# An antibody Fv against a DUF6415 family protein

## The target surface

The binder covered a largely helical surface where charged side chains lay among small nonpolar patches and a tyrosine ring. The target was a DUF6415 family natural product biosynthesis protein from Actinomycetes, possibly a single domain of it.

Target sequence: MRASTRLVLAEEEPEKLFEGAELEKLQETFREHLEALIPAVRDRAYVLPQRSADRTRALAGVAEAKNRLRLGNGDTDRVRGAVAVRLAWSVKNLCGHYERLAPR

Starting Fv: VH: EVKLVESGGGLVQPGGSLSLSCAASGFTFSDYAMTWVRQPPGKALEWLALIQSKAQGETTEYSASVKGRFTISRDNSQSILYLQMNALRAEDSATYYCTRFRVDTGAFDYWGQGTTLTVSS VL: DIQMTQSPASLSVSVGETVTITCRATKNIHRWLAWYQQKQGRSPQLLVYAADILADGVPSRFSGSGSGTQFSLRINSLQSEDFGNYYCQHDVTGPITFGGGTKLEIK

Computed backbone of the complex, before any changes:
Amino acid sequence: MRASTRLVLAEEEPEKLFEGAELEKLQETFREHLEALIPAVRDRAYVLPQRSADRTRALAGVAEAKNRLRLGNGDTDRVRGAVAVRLAWSVKNLCGHYERLAPR
Amino acid sequence: EVKLVESGGGLVQPGGSLSLSCAASGFTFSDYAMTWVRQPPGKALEWLALIQSKAQGETTEYSASVKGRFTISRDNSQSILYLQMNALRAEDSATYYCTRFRVDTGAFDYWGQGTTLTVSS
Amino acid sequence: DIQMTQSPASLSVSVGETVTITCRATKNIHRWLAWYQQKQGRSPQLLVYAADILADGVPSRFSGSGSGTQFSLRINSLQSEDFGNYYCQHDVTGPITFGGGTKLEIK
């Protein structure tokens, strides 16, 4: 998981540490990560049995990430920070699924 | 047997409103994401809207062409999918299909017979 | 957003021939492409999902292939019931999109 993701998730109010333009750059970075992770996690989940709990959880995480990609950037730094946190949680979640489902 | 039956199409004036419904049977409706797809006469398919399963929070997604004018919703107790269409335009004239969506593959595995909307002045 | 380009737009062929229809995506969609058949006056039906898996009940003369940005649907030994329109479709990121369609006509 990238250092920027850990930094955003560790901060309770990221708008106090990052300016609006920095928050928007973080959002863009997280969106790019999610765009790559979504099909990659689906690839790994699909080869598992249909009854697998790991498959079900990974596909739920993919659906959540796709929903969060629909969030707007926000019009205040507080909202921009909140959006950045939500995107970062989805990045962390999908990275976790991707690593957990790695081939042996 | 999975069955999807659309109804509610008809003739509407520009600016008008219409509500479509789709009765589902033969599967556990609340377990599936559902979509609306339309096809203008002689033209390609266009996805319009998706509503997620109960377990996925029933969140919605819209194409840019209908966002703000159309509302997808579902009644899981009756197994009915809805599409409320407002501010209708001539380019909304099409056959409207109810479809079942597979989140694991991203495919539409079952389609209804369609219901036709004509918007004319 | 990811756009899907199908070719050819139409094709006139005889029963018994083999055809290939192609679909190109503007971004990598891995294997997450589906194909649909729509016969004249009817609703679409799923033919292929995950690039190369046949839907239940689809004859083995249909096959899908490809990954990434380039995909094909092959129909061997065309039958009279195979004429109609064919669409590719993706759902990876952004709005779900279909290709423009390929009309398969009897010669």

All structures and outcomes were computed by structure prediction, and none was measured. HC and LC mark the binder's heavy and light chains, each numbered sequentially. Each step was made from, and compared with, the best design so far.

## Around target Arg42, Asp43 and Ala63

Step 1 combined HC Gly106Asn with LC Arg31Lys, Tyr49Thr and Asp91Glu. LC Asp91 formed salt bridges with target Arg42 and Lys66 and a backbone hydrogen bond to Arg42. The other residues, in order, only grazed target Arg42, Asp43 and Tyr46. The calculation strongly disfavored the set and gave no reliable pose. Glutamate keeps the charge but reaches farther, so geometry may matter here, although no mutation was isolated.

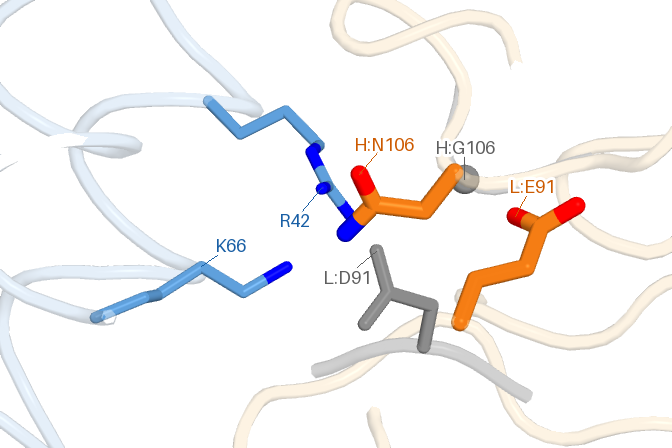
LC Asp91Glu and HC Gly106Asn laid onto the earlier pose, with old side chains gray, new ones orange, and target Arg42 and Lys66 blue. Each close-up shows one of several predicted models, with close polar atoms joined by dashes; the text counts only contacts that most of the models share.

Step 2 made HC Gln52Arg and Glu58Gly. HC Gln52 brushed target Ala63, while HC Glu58 had no stable contact. The pair was predicted to be harmless but no improvement, and was not kept. The arginine packed on Ala63, and LC Trp32 lost its packing on target Pro39, perhaps an even trade.

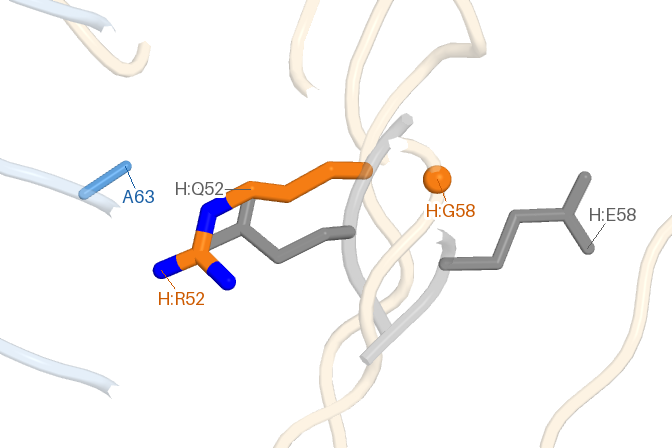
HC Gln52Arg and Glu58Gly, shown with target Ala63.

Step 3 introduced LC His30Lys and Trp32Phe in CDR-L1. Both original rings packed on target Pro39 and Asp43 and hydrogen-bonded to Asp43. The histidine also covered target Ala40, and the tryptophan Arg42 and Tyr46. A large predicted loss followed, with no dependable pose. Phenylalanine cannot donate the indole's hydrogen bond and lysine lacks a flat face, either of which could have mattered.

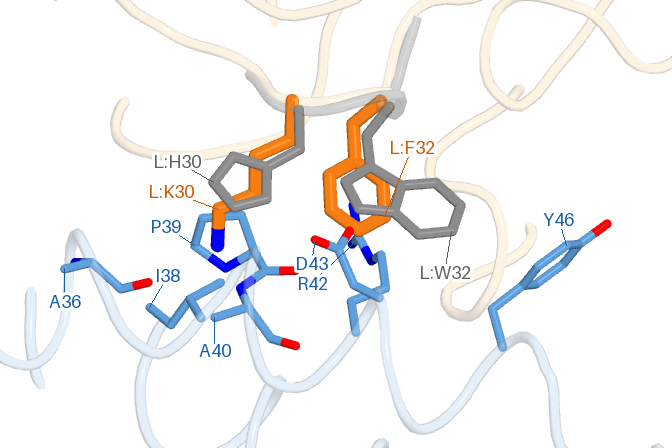
LC Trp32Phe and His30Lys laid onto the earlier pose, near target Pro39, Arg42, Asp43 and Tyr46.

## The CDR3 loops and the interface margin

In step 4, HC Thr59Leu, Thr105Ile and Gly106Gln accompanied LC Asp91Gly. HC Thr59 hydrogen-bonded to target Asn67, HC Thr105 packed on Tyr46, and HC Gly106 and LC Asp91 both met Arg42. The variant was predicted to bind far more weakly and could not be placed with confidence. Removing the carboxylate that paired with target Arg42 and Lys66 was one plausible cause.

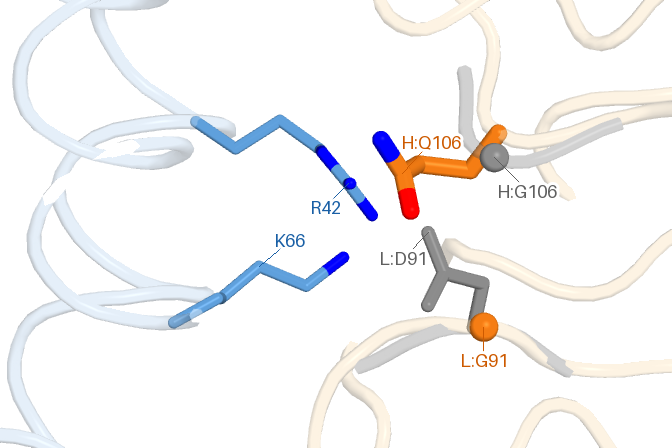
LC Asp91Gly and HC Gly106Gln laid onto the earlier pose, beside target Arg42 and Lys66.

Step 5 joined HC Asp104Gly and Thr105Tyr to LC Arg31Ser and Asp91Ile. The aspartates formed salt bridges, HC Asp104 with target Arg55 and LC Asp91 with Arg42 and Lys66. HC Thr105 lay on target Tyr46, and LC Arg31 skimmed Asp43. These mutations were predicted to destabilize the complex severely, and no trustworthy pose emerged. Stripping acidic partners from a basic surface probably contributed.

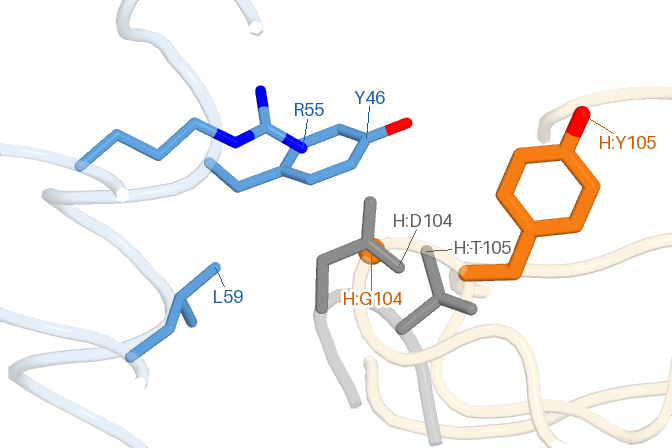
HC Asp104Gly and Thr105Tyr laid onto the earlier pose, near target Tyr46, Arg55 and Leu59.

Step 6 paired HC Glu58Gly with Phe101Leu, at positions that made no consistent target contact. The calculation strongly favored the pair, which was carried forward. Neither new residue held a contact, and LC Asp91 lost its salt bridge to target Arg42, so contacts did not explain the gain. The CDR-H2 and CDR-H3 loops may have settled differently. Glu58Gly had brought no gain alongside Gln52Arg, but Phe101Leu was never tested alone.

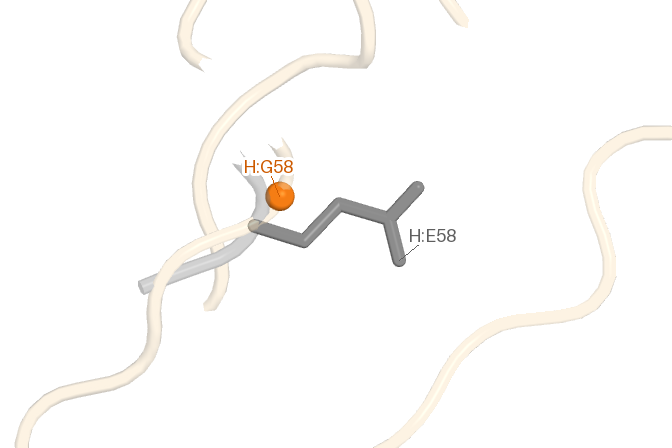
HC Glu58Gly, with no target residue close enough to draw.

Step 7 tested HC Gly106Ala and LC Asp91Pro. The glycine grazed target Arg42, while the aspartate made backbone hydrogen bonds to Arg42 and Lys66 and a salt bridge with Lys66. The mutations were predicted to be very harmful. The binder adopted a different pose, with the alanine packing on target Arg51 and the proline backbone hydrogen-bonding to it. Proline removes the charge and constrains the backbone, which may have undermined the original fit.

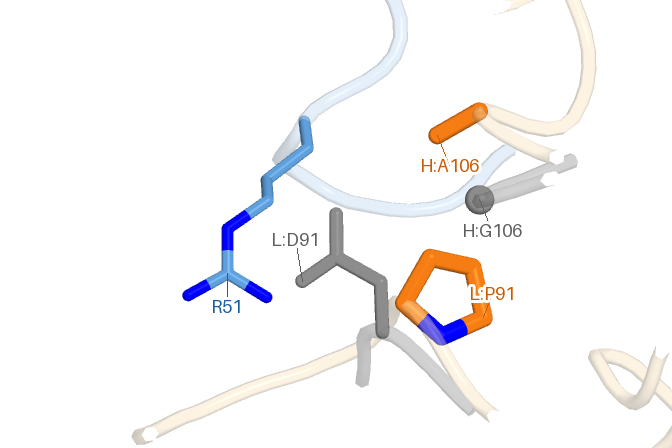
LC Asp91Pro and HC Gly106Ala near target Arg51, with the old binder laid onto the new pose.

## The LC loops and CDR-H3

Step 8 made LC Lys27Asp and Trp32Tyr. The lysine formed a salt bridge with target Glu35, and the tryptophan spanned Pro39, Arg42, Asp43 and Tyr46, hydrogen-bonding to Asp43. Much weaker binding was predicted, without a credible pose. The charge reversal would be expected to repel Glu35, and tyrosine, like phenylalanine earlier, may have been too small to replace the indole.

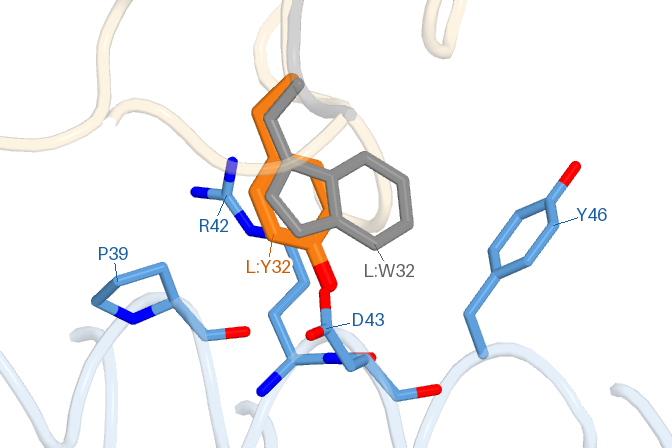
LC Trp32Tyr laid onto the earlier pose, against target Pro39, Arg42, Asp43 and Tyr46.

Step 9 introduced HC Gly106Asp, at the edge of target Arg42, and LC Val92Asp, where valine packed on Pro39. The result was a steep predicted loss and an uncertain pose. A carboxylate is a poor partner for proline's nonpolar ring, and HC position 106 may have had no room for a side chain.

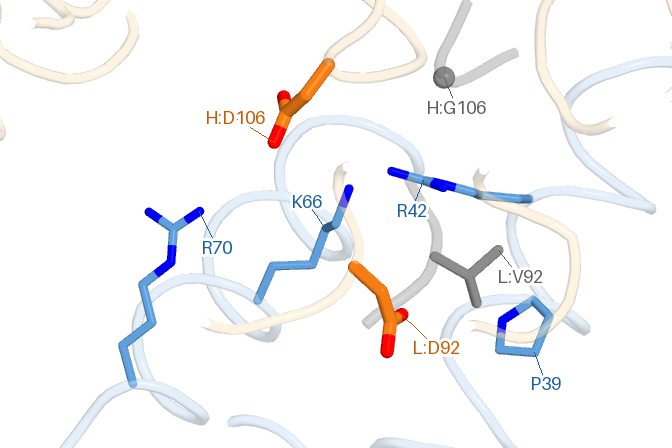
LC Val92Asp and HC Gly106Asp, with target Pro39, Arg42, Lys66 and Arg70.

In step 10, HC Gly106Asp was combined with HC Asp104Leu. The glycine bordered target Arg42, and the original aspartate paired with Arg55. This combination was heavily disfavored by the calculation, which settled on no pose. Leucine could not keep the salt bridge, and the new acid at position 106 apparently did not compensate.

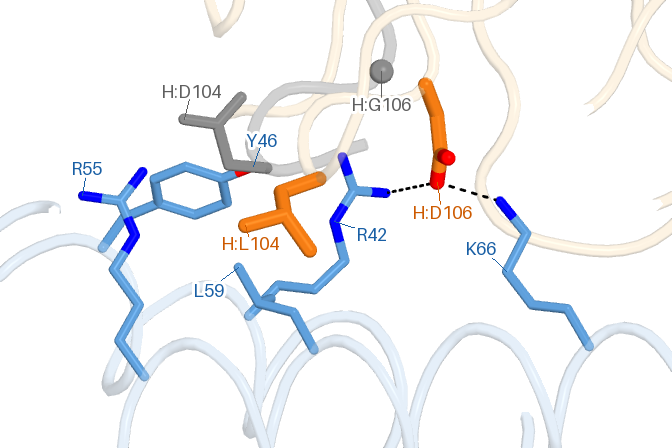
HC Asp104Leu and Gly106Asp, near target Arg42, Tyr46, Arg55 and Lys66.

## CDR-H2, target Leu59 to Asn67, and nearby contacts

Step 11 comprised HC Gln52Arg, Gln56Asn, Val103Glu and Ala107Ser. HC Gln52 brushed target Ala63, Gln56 packed on Ala60, Val103 lightly touched Arg42 and Leu59, and Ala107 had no lasting contact. The set was predicted to stabilize the complex and became the best design so far. HC Asn56 now packed on target Ala63, and HC Thr59 gained packing on Asn67. HC Arg52 skimmed target Ala63, Lys66 and Asn67, HC Glu103 grazed Arg42, Leu59 and Ala63, and HC Ser107 stayed clear. A closer CDR-H2 fit or added negative charge near Arg42 may have helped, but no single mutation could be credited.

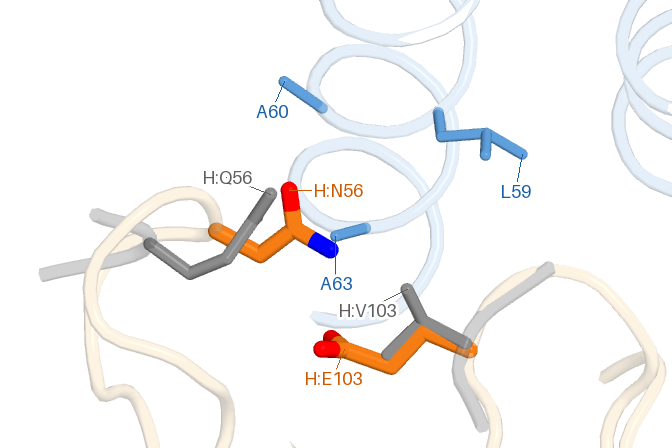
HC Gln56Asn and Val103Glu, beside target Leu59, Ala60 and Ala63.

Step 12 made HC Arg52Lys and Thr105Ser. The arginine lightly touched target Ala63, Lys66 and Asn67, and the threonine packed on Tyr46. The calculation returned a large predicted loss. The lysine hydrogen-bonded to Asn67 and the Ala63 backbone, and LC Trp32 gained a bond to the target Pro39 backbone. However, the serine merely grazed target Arg42, and HC Thr59 stopped packing on Asn67. Lost packing, including that on Tyr46, seemed to outweigh the new hydrogen bonds.

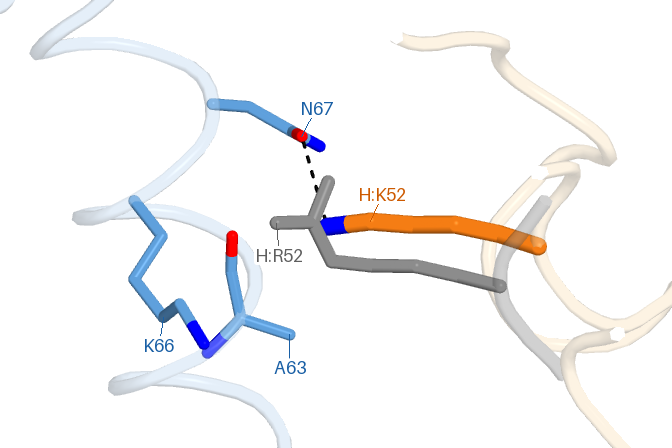
HC Arg52Lys, with target Ala63, Lys66 and Asn67.

Step 13 combined HC Thr59Ser and Thr105Ile with LC Lys27Arg and Arg31Tyr. The threonines packed on target Asn67 and Tyr46, respectively, while LC Lys27 paired with Glu35 and LC Arg31 brushed Tyr46. The variant was predicted to be much less stable as a complex, and its pose was unreliable. With serine, tyrosine and isoleucine all appearing in disfavored sets, HC position 105 may suit threonine's particular size and polarity.

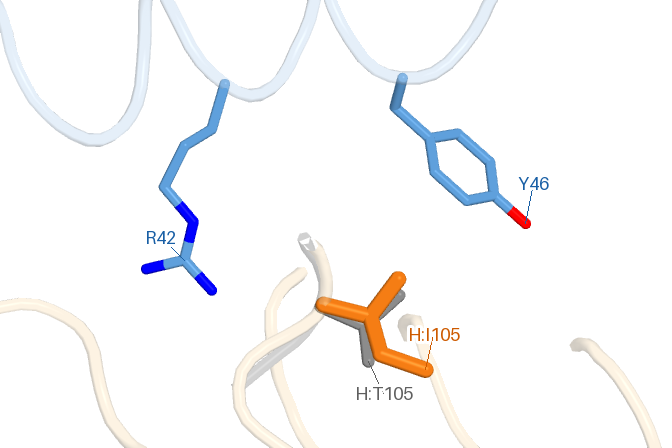
HC Thr105Ile, near target Arg42 and Tyr46.

Step 14 tested HC Asn56Ile and Asp104Thr, replacing residues that packed on target Ala63 and formed a salt bridge with Arg55, respectively. Binding was predicted to weaken sharply. The isoleucine packed on target Leu59 and Ala60, and the threonine packed on Arg55 and Leu59 while hydrogen-bonding to Arg55. HC Arg52 packed on target Ala63 but approached the like charge of Lys66. LC Trp32, Ile53 and Asp91 lost, respectively, packing on target Pro39, packing on Tyr46 and a backbone bond to Lys66. The new contacts probably could not offset the missing salt bridge and looser LC fit.

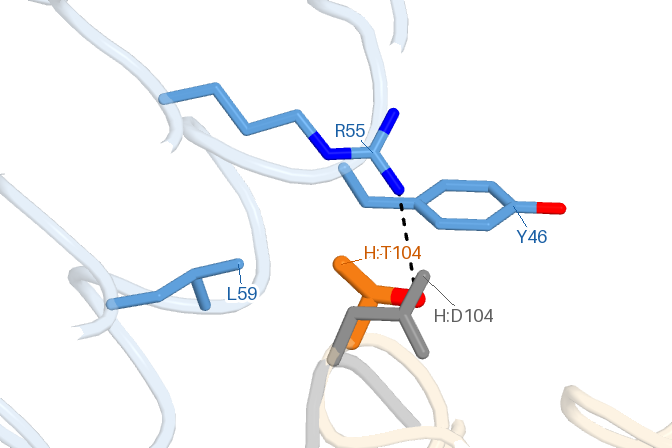
HC Asp104Thr, with target Tyr46, Arg55 and Leu59.

Step 15 made HC Asn56Ser and LC Ile53Pro, where the old residues packed on target Ala63 and Tyr46, respectively. Predicted binding was essentially unchanged, and the pair was not adopted. The serine only skimmed target Leu59, Ala60 and Ala63, and the proline Tyr46. HC Arg52 took up packing on Ala63 and LC Trp32 hydrogen-bonded to the target Pro39 backbone, perhaps compensating, although HC Arg102 neared the like charge of target Arg55.

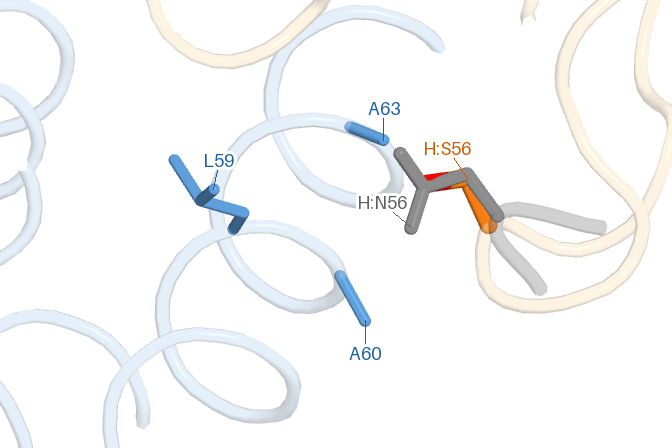
HC Asn56Ser, beside target Leu59, Ala60 and Ala63.

## The complex as a whole

The best design overall came from step 11 and carried HC Gln52Arg, Gln56Asn, Glu58Gly, Phe101Leu, Val103Glu and Ala107Ser, with the LC unchanged. It had a confidently modelled interface and was predicted to bind far more tightly than the starting Fv.

Final Fv: VH: EVKLVESGGGLVQPGGSLSLSCAASGFTFSDYAMTWVRQPPGKALEWLALIRSKANGGTTEYSASVKGRFTISRDNSQSILYLQMNALRAEDSATYYCTRLREDTGSFDYWGQGTTLTVSS VL: DIQMTQSPASLSVSVGETVTITCRATKNIHRWLAWYQQKQGRSPQLLVYAADILADGVPSRFSGSGSGTQFSLRINSLQSEDFGNYYCQHDVTGPITFGGGTKLEIK

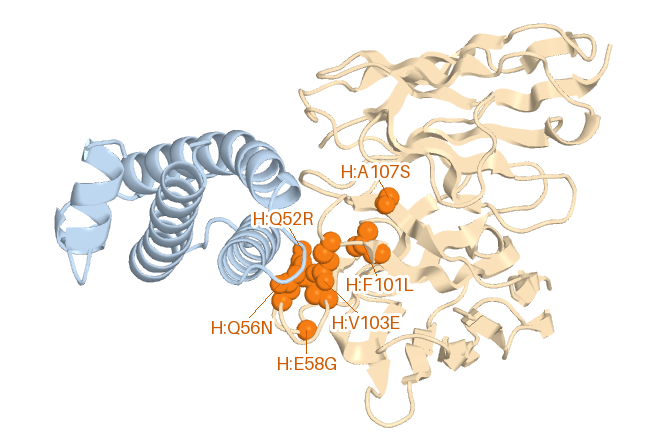
The final complex, with the target pale blue, the binder pale orange and side chains that differ from the start as orange spheres.

Although mutations were always tested in groups, the predictions favored complementary charges: LC Asp91 at target Lys66 and Arg42, HC Asp104 at Arg55, and LC Lys27 at Glu35. HC Glu61, never varied, paired with target Arg70. They also favored hydrogen-bonding rings at LC His30 and Trp32 over target Pro39 and Asp43, nonpolar LC Val92 on Pro39, and HC Thr105 and Thr59 on Tyr46 and Asn67. LC Thr93, also untested, covered target Glu35, Ile38 and Leu69.

The calculation disfavored sets that removed the key aspartates, shrank LC Trp32 or gave HC Gly106 a side chain, and even conservative swaps were no safeguard. It favored keeping that core and adjusting the margins of CDR-H2 and CDR-H3, including positions with little direct target contact.